The target is an RNA polymerase sigma-70 factor of the ECF subfamily from Bacteroidota, or possibly one domain of it. Its binding site is an extended, mostly helical surface where hydrophobic patches lie among charged side chains.

Target sequence: MSKEEEFVNLIHANQGLIYKITTIYAKEQAEQDDLYQEIVYQTWKSFDHFKKASKPSTWLYRVGMNTAITHLNKTKKQLNTLPFDQITIQFSESNDSEKEERIQMLYAQIRKLNLLDRGIIFLFLEDKSYEEIAEISGISVSNVGTRMSRIRQKLKSEMNPKSVEYGTR

The starting design was a 64-residue minibinder: MKKKKKRLDLLLNLLKEKFKEFVSDKSSESAKLLKIVFKKFFEYREINFNIPFSTEYIKKIIKR

All structures and binding effects described here are model predictions, not experimental findings. Each trial made swaps in the baseline, meaning the best design up to that point.

## Trial 1: Asn13Asp

Asn13Asp rendered the binder more potent in predicted binding. Neither side chain at this position in binder helix 1 kept a steady contact with the target, and elsewhere the binder's Phe22 lost contact with target Ile121. The contacts did not explain the gain. Asp13 was carried forward.

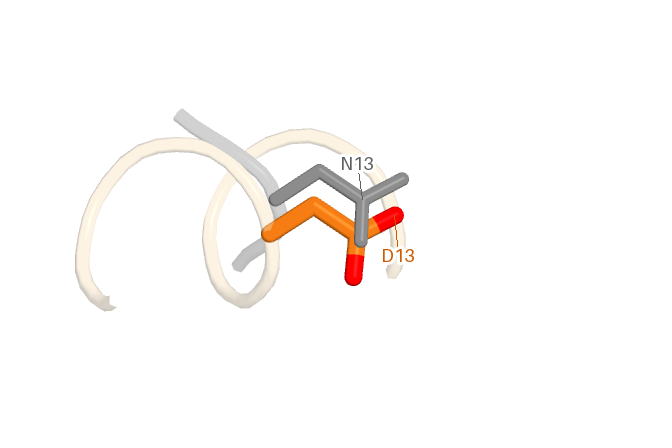
Asn13Asp, with the old side chain gray and the new one orange; target residues, blue in close-ups, are too distant to appear here. Throughout, dashed lines are the polar contacts of just the one model drawn; a bond that most other predictions lack is treated as absent in the text.

## Trial 2: Lys16Gln/Ala31Ser

The computed verdict on Lys16Gln/Ala31Ser was essentially unchanged binding. Lys16 had only grazed target Leu106 and Met159, whereas Gln16 hydrogen-bonded to target Arg102. In helix 2, Ser31 lay against target Phe124 as alanine had. The new hydrogen bond brought no evident net benefit, and the baseline stood.

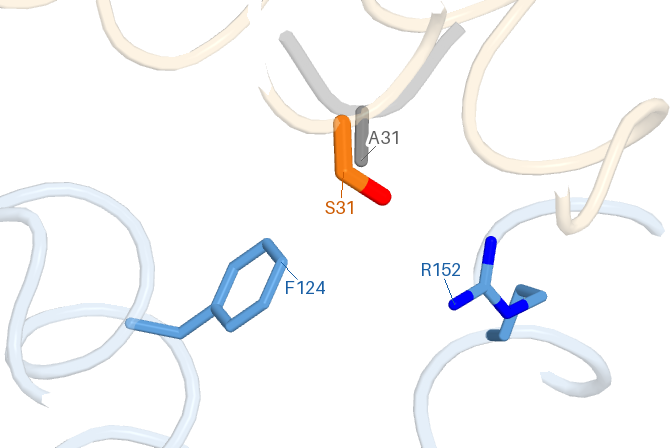
Ala31Ser with target Phe124 and Arg152.

## Trial 3: Leu8Asn/Asp25Gln

Leu8Asn/Asp25Gln was predicted to be strongly unfavorable for binding. Leu8 had rested against target Lys99, and Asp25 had made a backbone hydrogen bond to target Arg152. After these swaps at opposite ends of helix 1, the binder could not be placed reliably on the target, so the cause remained unclear. Both were discarded.

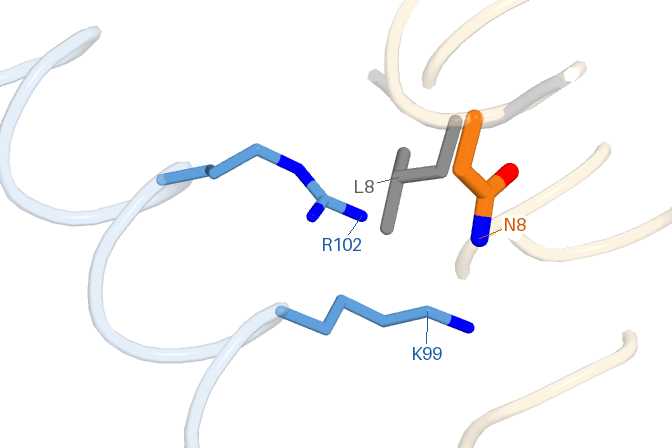
Leu8Asn with target Lys99 and Arg102.

## Trial 4: Leu15Ile/Ala31Trp

The Leu15Ile/Ala31Trp swaps severely compromised predicted affinity. Leu15 had contacted target Leu106, and Ala31 target Phe124, but the variant had no trustworthy binding position. Tryptophan may have been too large for a space that accepted alanine and serine, or the beta-branched isoleucine may have disturbed helix 1. Neither was kept.

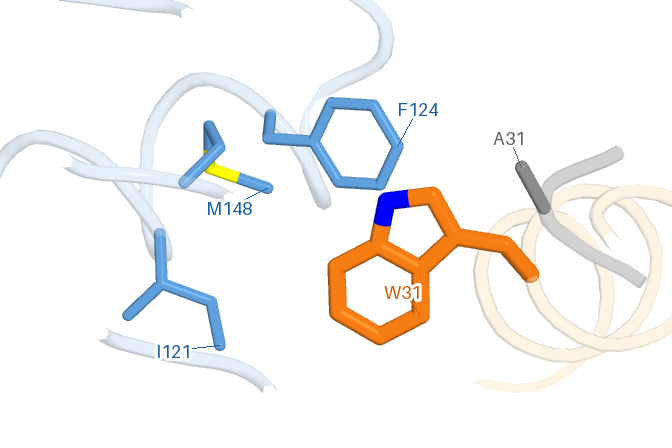
Ala31Trp with target Ile121, Phe124 and Met148.

## Trial 5: Phe22Trp/Lys26Gly

Phe22Trp/Lys26Gly made the modelled binding stronger. Phe22, in helix 1, had contacted target Phe124 and Arg152. The larger tryptophan kept these neighbors and also reached target Ile121 and Met148, while a backbone hydrogen bond to target Arg152 passed from binder residue 22 to Val23. In the following loop, Gly26 retained little of the lysine's contact with that arginine.

Better filling of a hydrophobic patch was a plausible cause, although glycine might also have eased the turn. Both swaps joined the baseline.

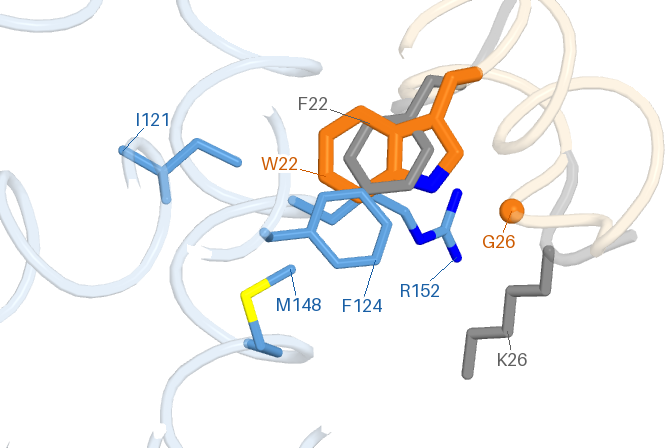
Phe22Trp/Lys26Gly with target Ile121, Phe124, Met148 and Arg152.

## Trial 6: Val23Ser/Lys63Glu

For Val23Ser/Lys63Glu, the prediction was about the same binding. Ser23 preserved valine's backbone hydrogen bond to target Arg152 and its contacts with target Leu155 and Lys156, although packing against the arginine was lost. In helix 3, Glu63 gave up only a marginal contact with target Glu4. The baseline was retained.

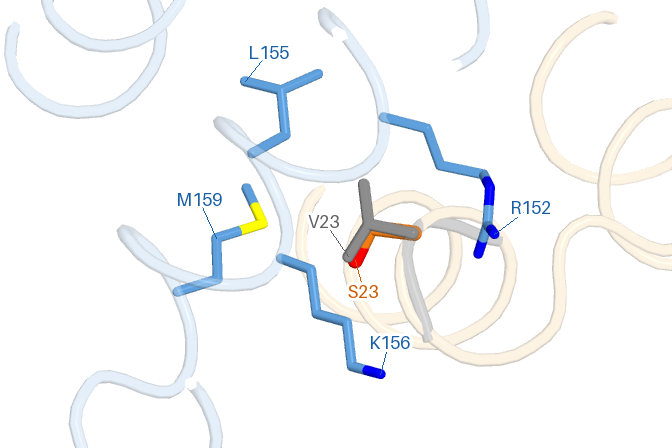
Val23Ser with target Arg152, Leu155, Lys156 and Met159.

## Trial 7: Ile51Val/Lys59Ile

Ile51Val/Lys59Ile had no clear effect on computed binding. Shortening loop residue 51 removed its contact with target Tyr19, which the binder's Asn50 took up. Ile59 settled against target Glu4 and Val8, which lysine had merely brushed, while binder Arg45 lost contact with target Ile103. Gains and losses may have cancelled, and neither swap was adopted.

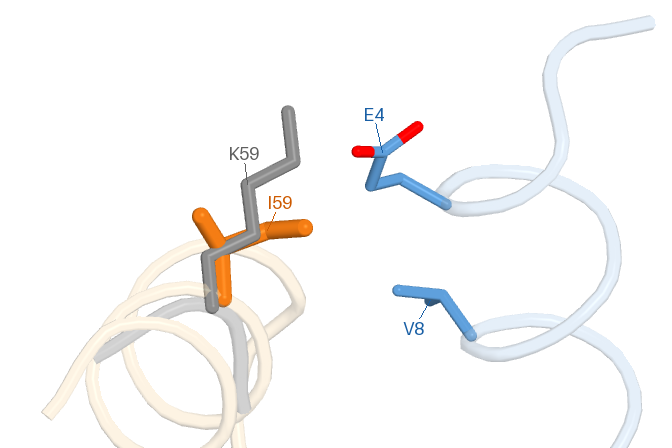
Lys59Ile with target Glu4 and Val8.

## Trial 8: Leu8Ile/Leu12Phe

The Leu8Ile/Leu12Phe pair left predicted affinity about where it was. Ile8 met target Lys99 just as leucine had. Phe12 kept leucine's contacts with target Arg102 and Leu106 but not with Ile103, so the larger ring found no additional partner. The baseline did not change.

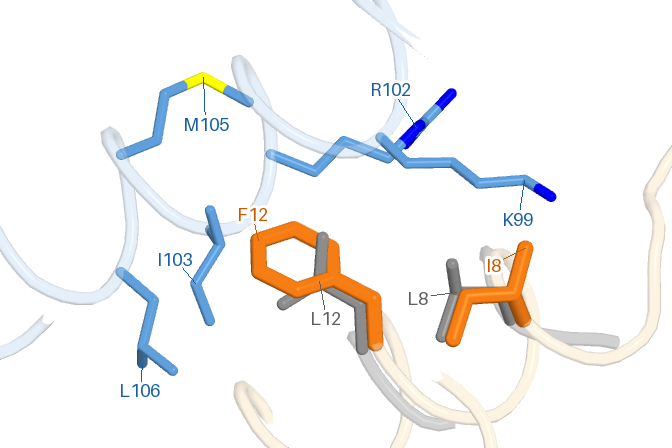
Leu8Ile/Leu12Phe with target Lys99, Arg102, Ile103 and Leu106.

## Trial 9: Asp9Ile

Asp9Ile rendered the binder neither more nor less potent in the predictions. A salt bridge to target Arg102 gave way to nonpolar contact with the same residue. Arginine offers both a charged tip and an aliphatic stem, which may explain why either partner served. Asp9 stayed.

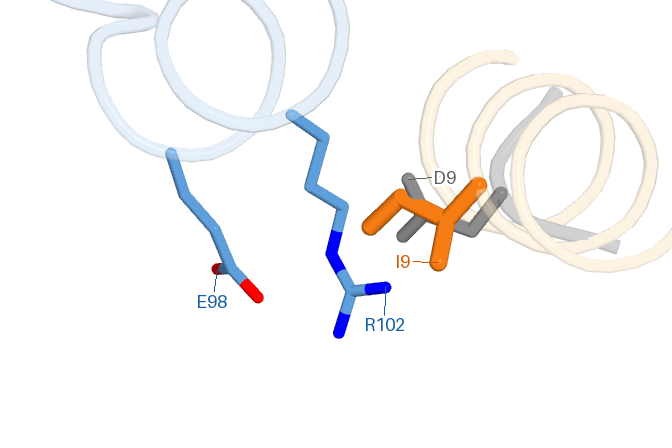
Asp9Ile with target Glu98 and Arg102.

## Trial 10: Arg45Lys

The verdict on Arg45Lys was roughly unchanged predicted binding. Arg45, in helix 2, had hydrogen-bonded to target Tyr19 and Tyr107, touched target Ile103 and formed a salt bridge with target Glu100. Lysine kept only the bond to Tyr107, while binder Lys16 gained contact with target Leu106. The contacts did not explain why the losses cost so little. Arg45 remained.

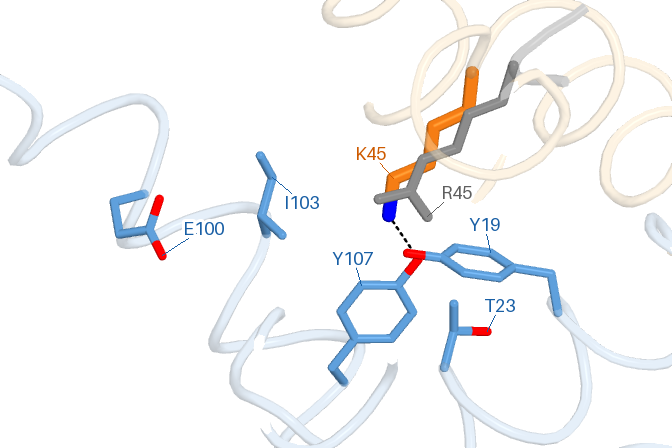
Arg45Lys with target Tyr19, Glu100, Ile103 and Tyr107.

## Trial 11: Asp9Ser/Phe53Met

Asp9Ser/Phe53Met was about neutral for modelled binding. Ser9 replaced the salt bridge to target Arg102 with a hydrogen bond. In the loop before helix 3, Met53 maintained phenylalanine's backbone hydrogen bond to target His12 and its contact with target Tyr36, losing that with Gln15. The substitutes seemed adequate, but neither was carried forward.

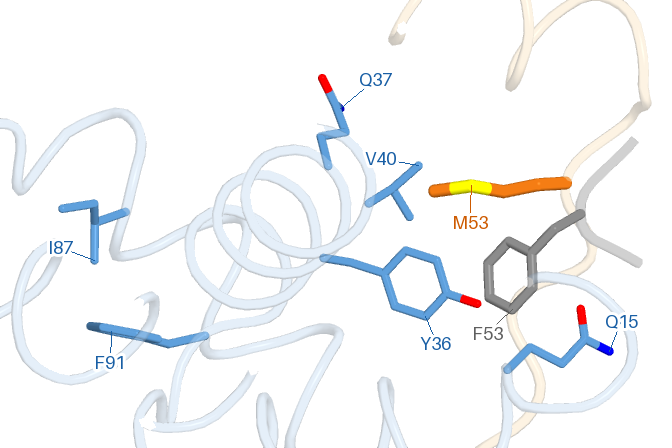
Phe53Met with target Gln15, Tyr36 and Phe91.

## Trial 12: Lys5Asp/Phe38Trp

The Lys5Asp/Phe38Trp swaps boosted predicted affinity. In helix 2, Trp38 retained phenylalanine's contacts with target Phe122 and Leu125, reached target Ile24 and hydrogen-bonded to target Glu126. An indole has an NH donor that a phenyl ring lacks, which should suit a hydrophobic patch bordered by a carboxylate.

Near the binder's N-terminus, Asp5 came into faint contact with target Lys99, whereas Lys5 had lacked a steady partner. This charge reversal could also have helped. Both swaps entered the baseline.

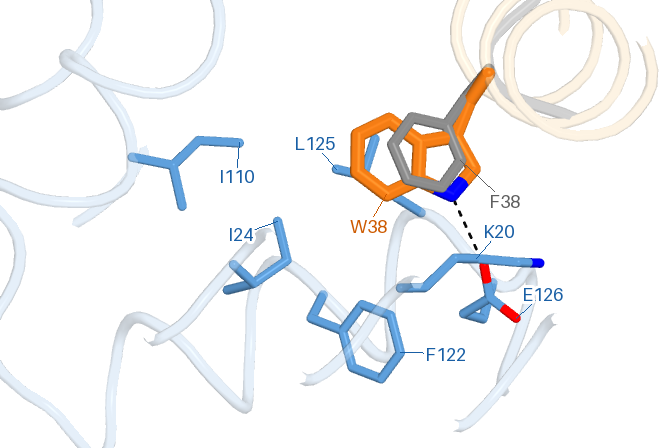
Phe38Trp with target Ile24, Phe122, Leu125 and Glu126.

## Trial 13: Phe53Tyr

Phe53Tyr left the binder about as potent in computed binding. The ring still lay against target Tyr36, but a hydrogen bond to target Asp33 replaced the backbone bond to target His12. This looked like an even exchange, and Phe53 stayed.

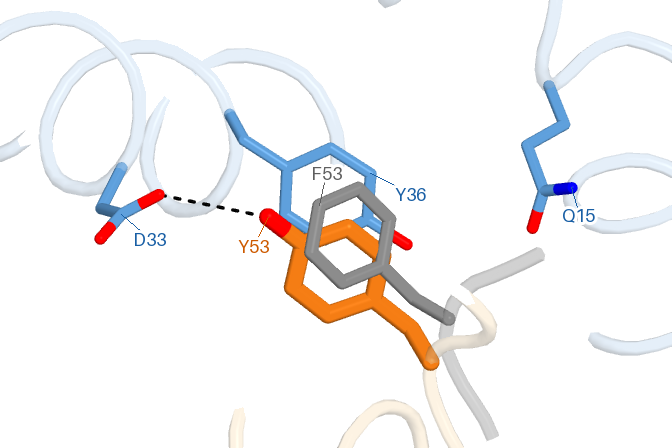
Phe53Tyr with target Gln15, Asp33 and Tyr36.

## Trial 14: Ser24Pro/Phe53Trp

The modelled verdict on Ser24Pro/Phe53Trp was greatly reduced binding. Ser24 had only skimmed target Arg152 and Lys156; Pro24 contacted target Ser149 and Arg152 and made a backbone hydrogen bond to target Tyr130. Trp53 kept phenylalanine's interactions, adding contact with target Gln15 and a hydrogen bond to target Tyr36.

However, binder Phe19 lost its packing with target Leu125, as did binder Val23 with target Arg152. Proline, which lacks a backbone NH, may have distorted the end of helix 1, though a cost from the tryptophan could not be excluded. The pair was dropped.

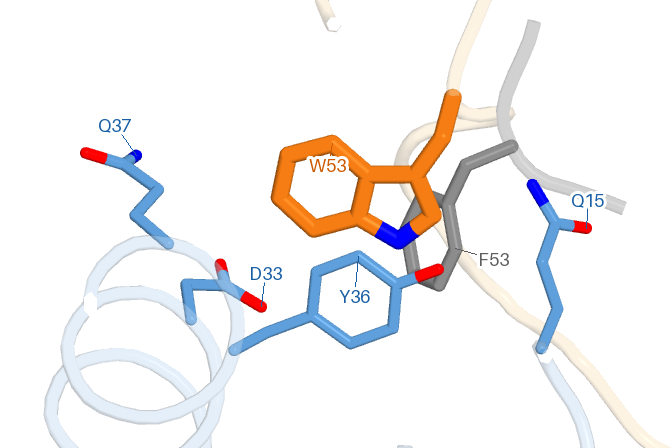
Phe53Trp with target Gln15, Asp33, Tyr36 and Gln37.

## Trial 15: Leu12Ala/Phe42Tyr

Leu12Ala/Phe42Tyr was favorable for predicted binding. Phe42, in helix 2, had lain against target Tyr19, Lys20 and Tyr107. Tyr42 stayed against Lys20 and hydrogen-bonded to Tyr107, suggesting that a hydroxyl suited this partly polar spot. Ala12 gave up leucine's contacts with target Ile103 and Leu106 and scarcely reached Arg102.

Elsewhere, binder Leu15 gained contact with target Ile103, binder Phe19 exchanged target Leu125 for Leu155, and binder Ser24 made a backbone hydrogen bond to target Arg152, while binder Val23 and Ala31 lost some packing. The smaller alanine may have let helix 1 resettle, but the swaps' effects could not be separated. Both were kept.

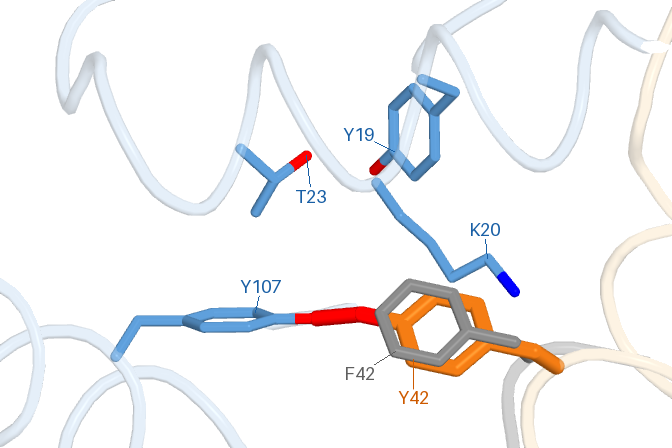
Phe42Tyr with target Tyr19, Lys20 and Tyr107.

## Trial 16: Trp22Ser/Lys35Arg

The Trp22Ser/Lys35Arg swaps sharply compromised computed affinity. Ser22 lost tryptophan's contacts with target Ile121, Phe124 and Met148 and hardly reached Arg152. Nearby, binder Ser24 lost its backbone hydrogen bonds to target Arg152 and Lys156. Arg35 preserved lysine's salt bridge to target Asp127 and added a hydrogen bond to the backbone of target Phe124. Removal of the large ring was therefore the likelier cause, though it was not tested alone. The baseline stood.

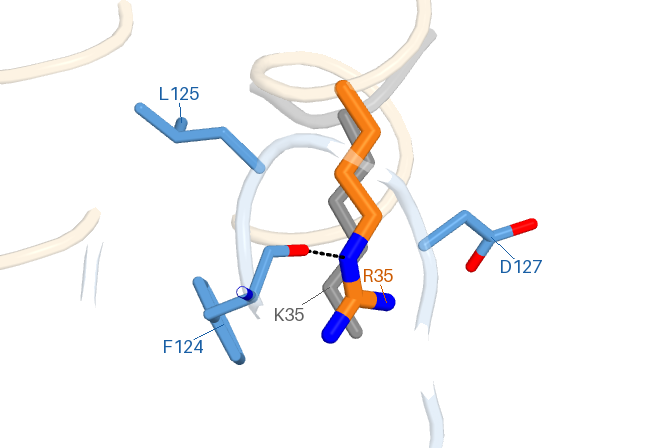
Lys35Arg with target Phe124, Leu125 and Asp127.

## What the target wants

The best design came from trial 15 and was predicted to bind far better than the start, with a confidently modelled interface. It carried Lys5Asp/Leu12Ala/Asn13Asp/Phe22Trp/Lys26Gly/Phe38Trp/Phe42Tyr.

Final sequence: MKKKDKRLDLLADLLKEKFKEWVSDGSSESAKLLKIVWKKFYEYREINFNIPFSTEYIKKIIKR

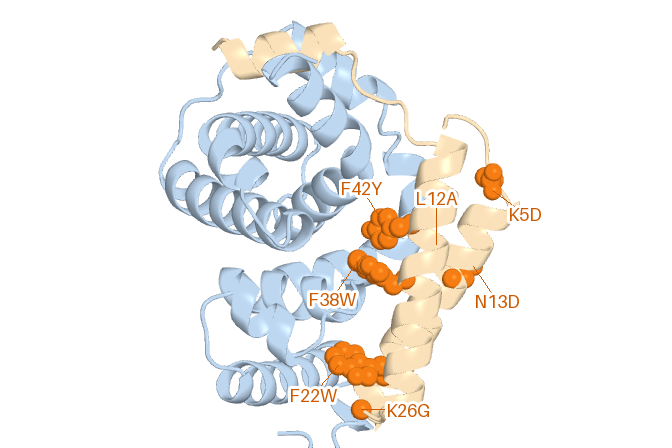
The final complex, with the target pale blue, the binder pale orange and side chains that differ from the start as orange spheres.

The predictions favored large aromatics at binder positions 22, 38 and 42, although each arrived with a second swap. Trp22 covered target Ile121, Phe124 and Met148, while Trp38 and Tyr42 combined packing with hydrogen bonds to target Glu126 and Tyr107, respectively. Aspartate was favored at position 13, where it ultimately formed a salt bridge with target Arg102.

Hydrophobic residues present from the start supplied much of the remaining interface. Binder Leu15 and Phe19 met target Leu106, and binder Ile58, Ile61 and Ile62 covered the target's N-terminal helices. The binder's basic Lys35, Arg45 and Arg64 paired with target Asp127, Glu100 and Glu38. Binder positions 9 and 53 tolerated some variation without gain.

On the evidence of paired swaps, the predictions argued against a small polar residue at binder position 22, proline at 24 with tryptophan at 53, isoleucine at 15 with tryptophan at 31, and asparagine at 8 with glutamine at 25. They favored keeping the hydrophobic patches covered, with rings that can also hydrogen-bond where a polar target group lies alongside.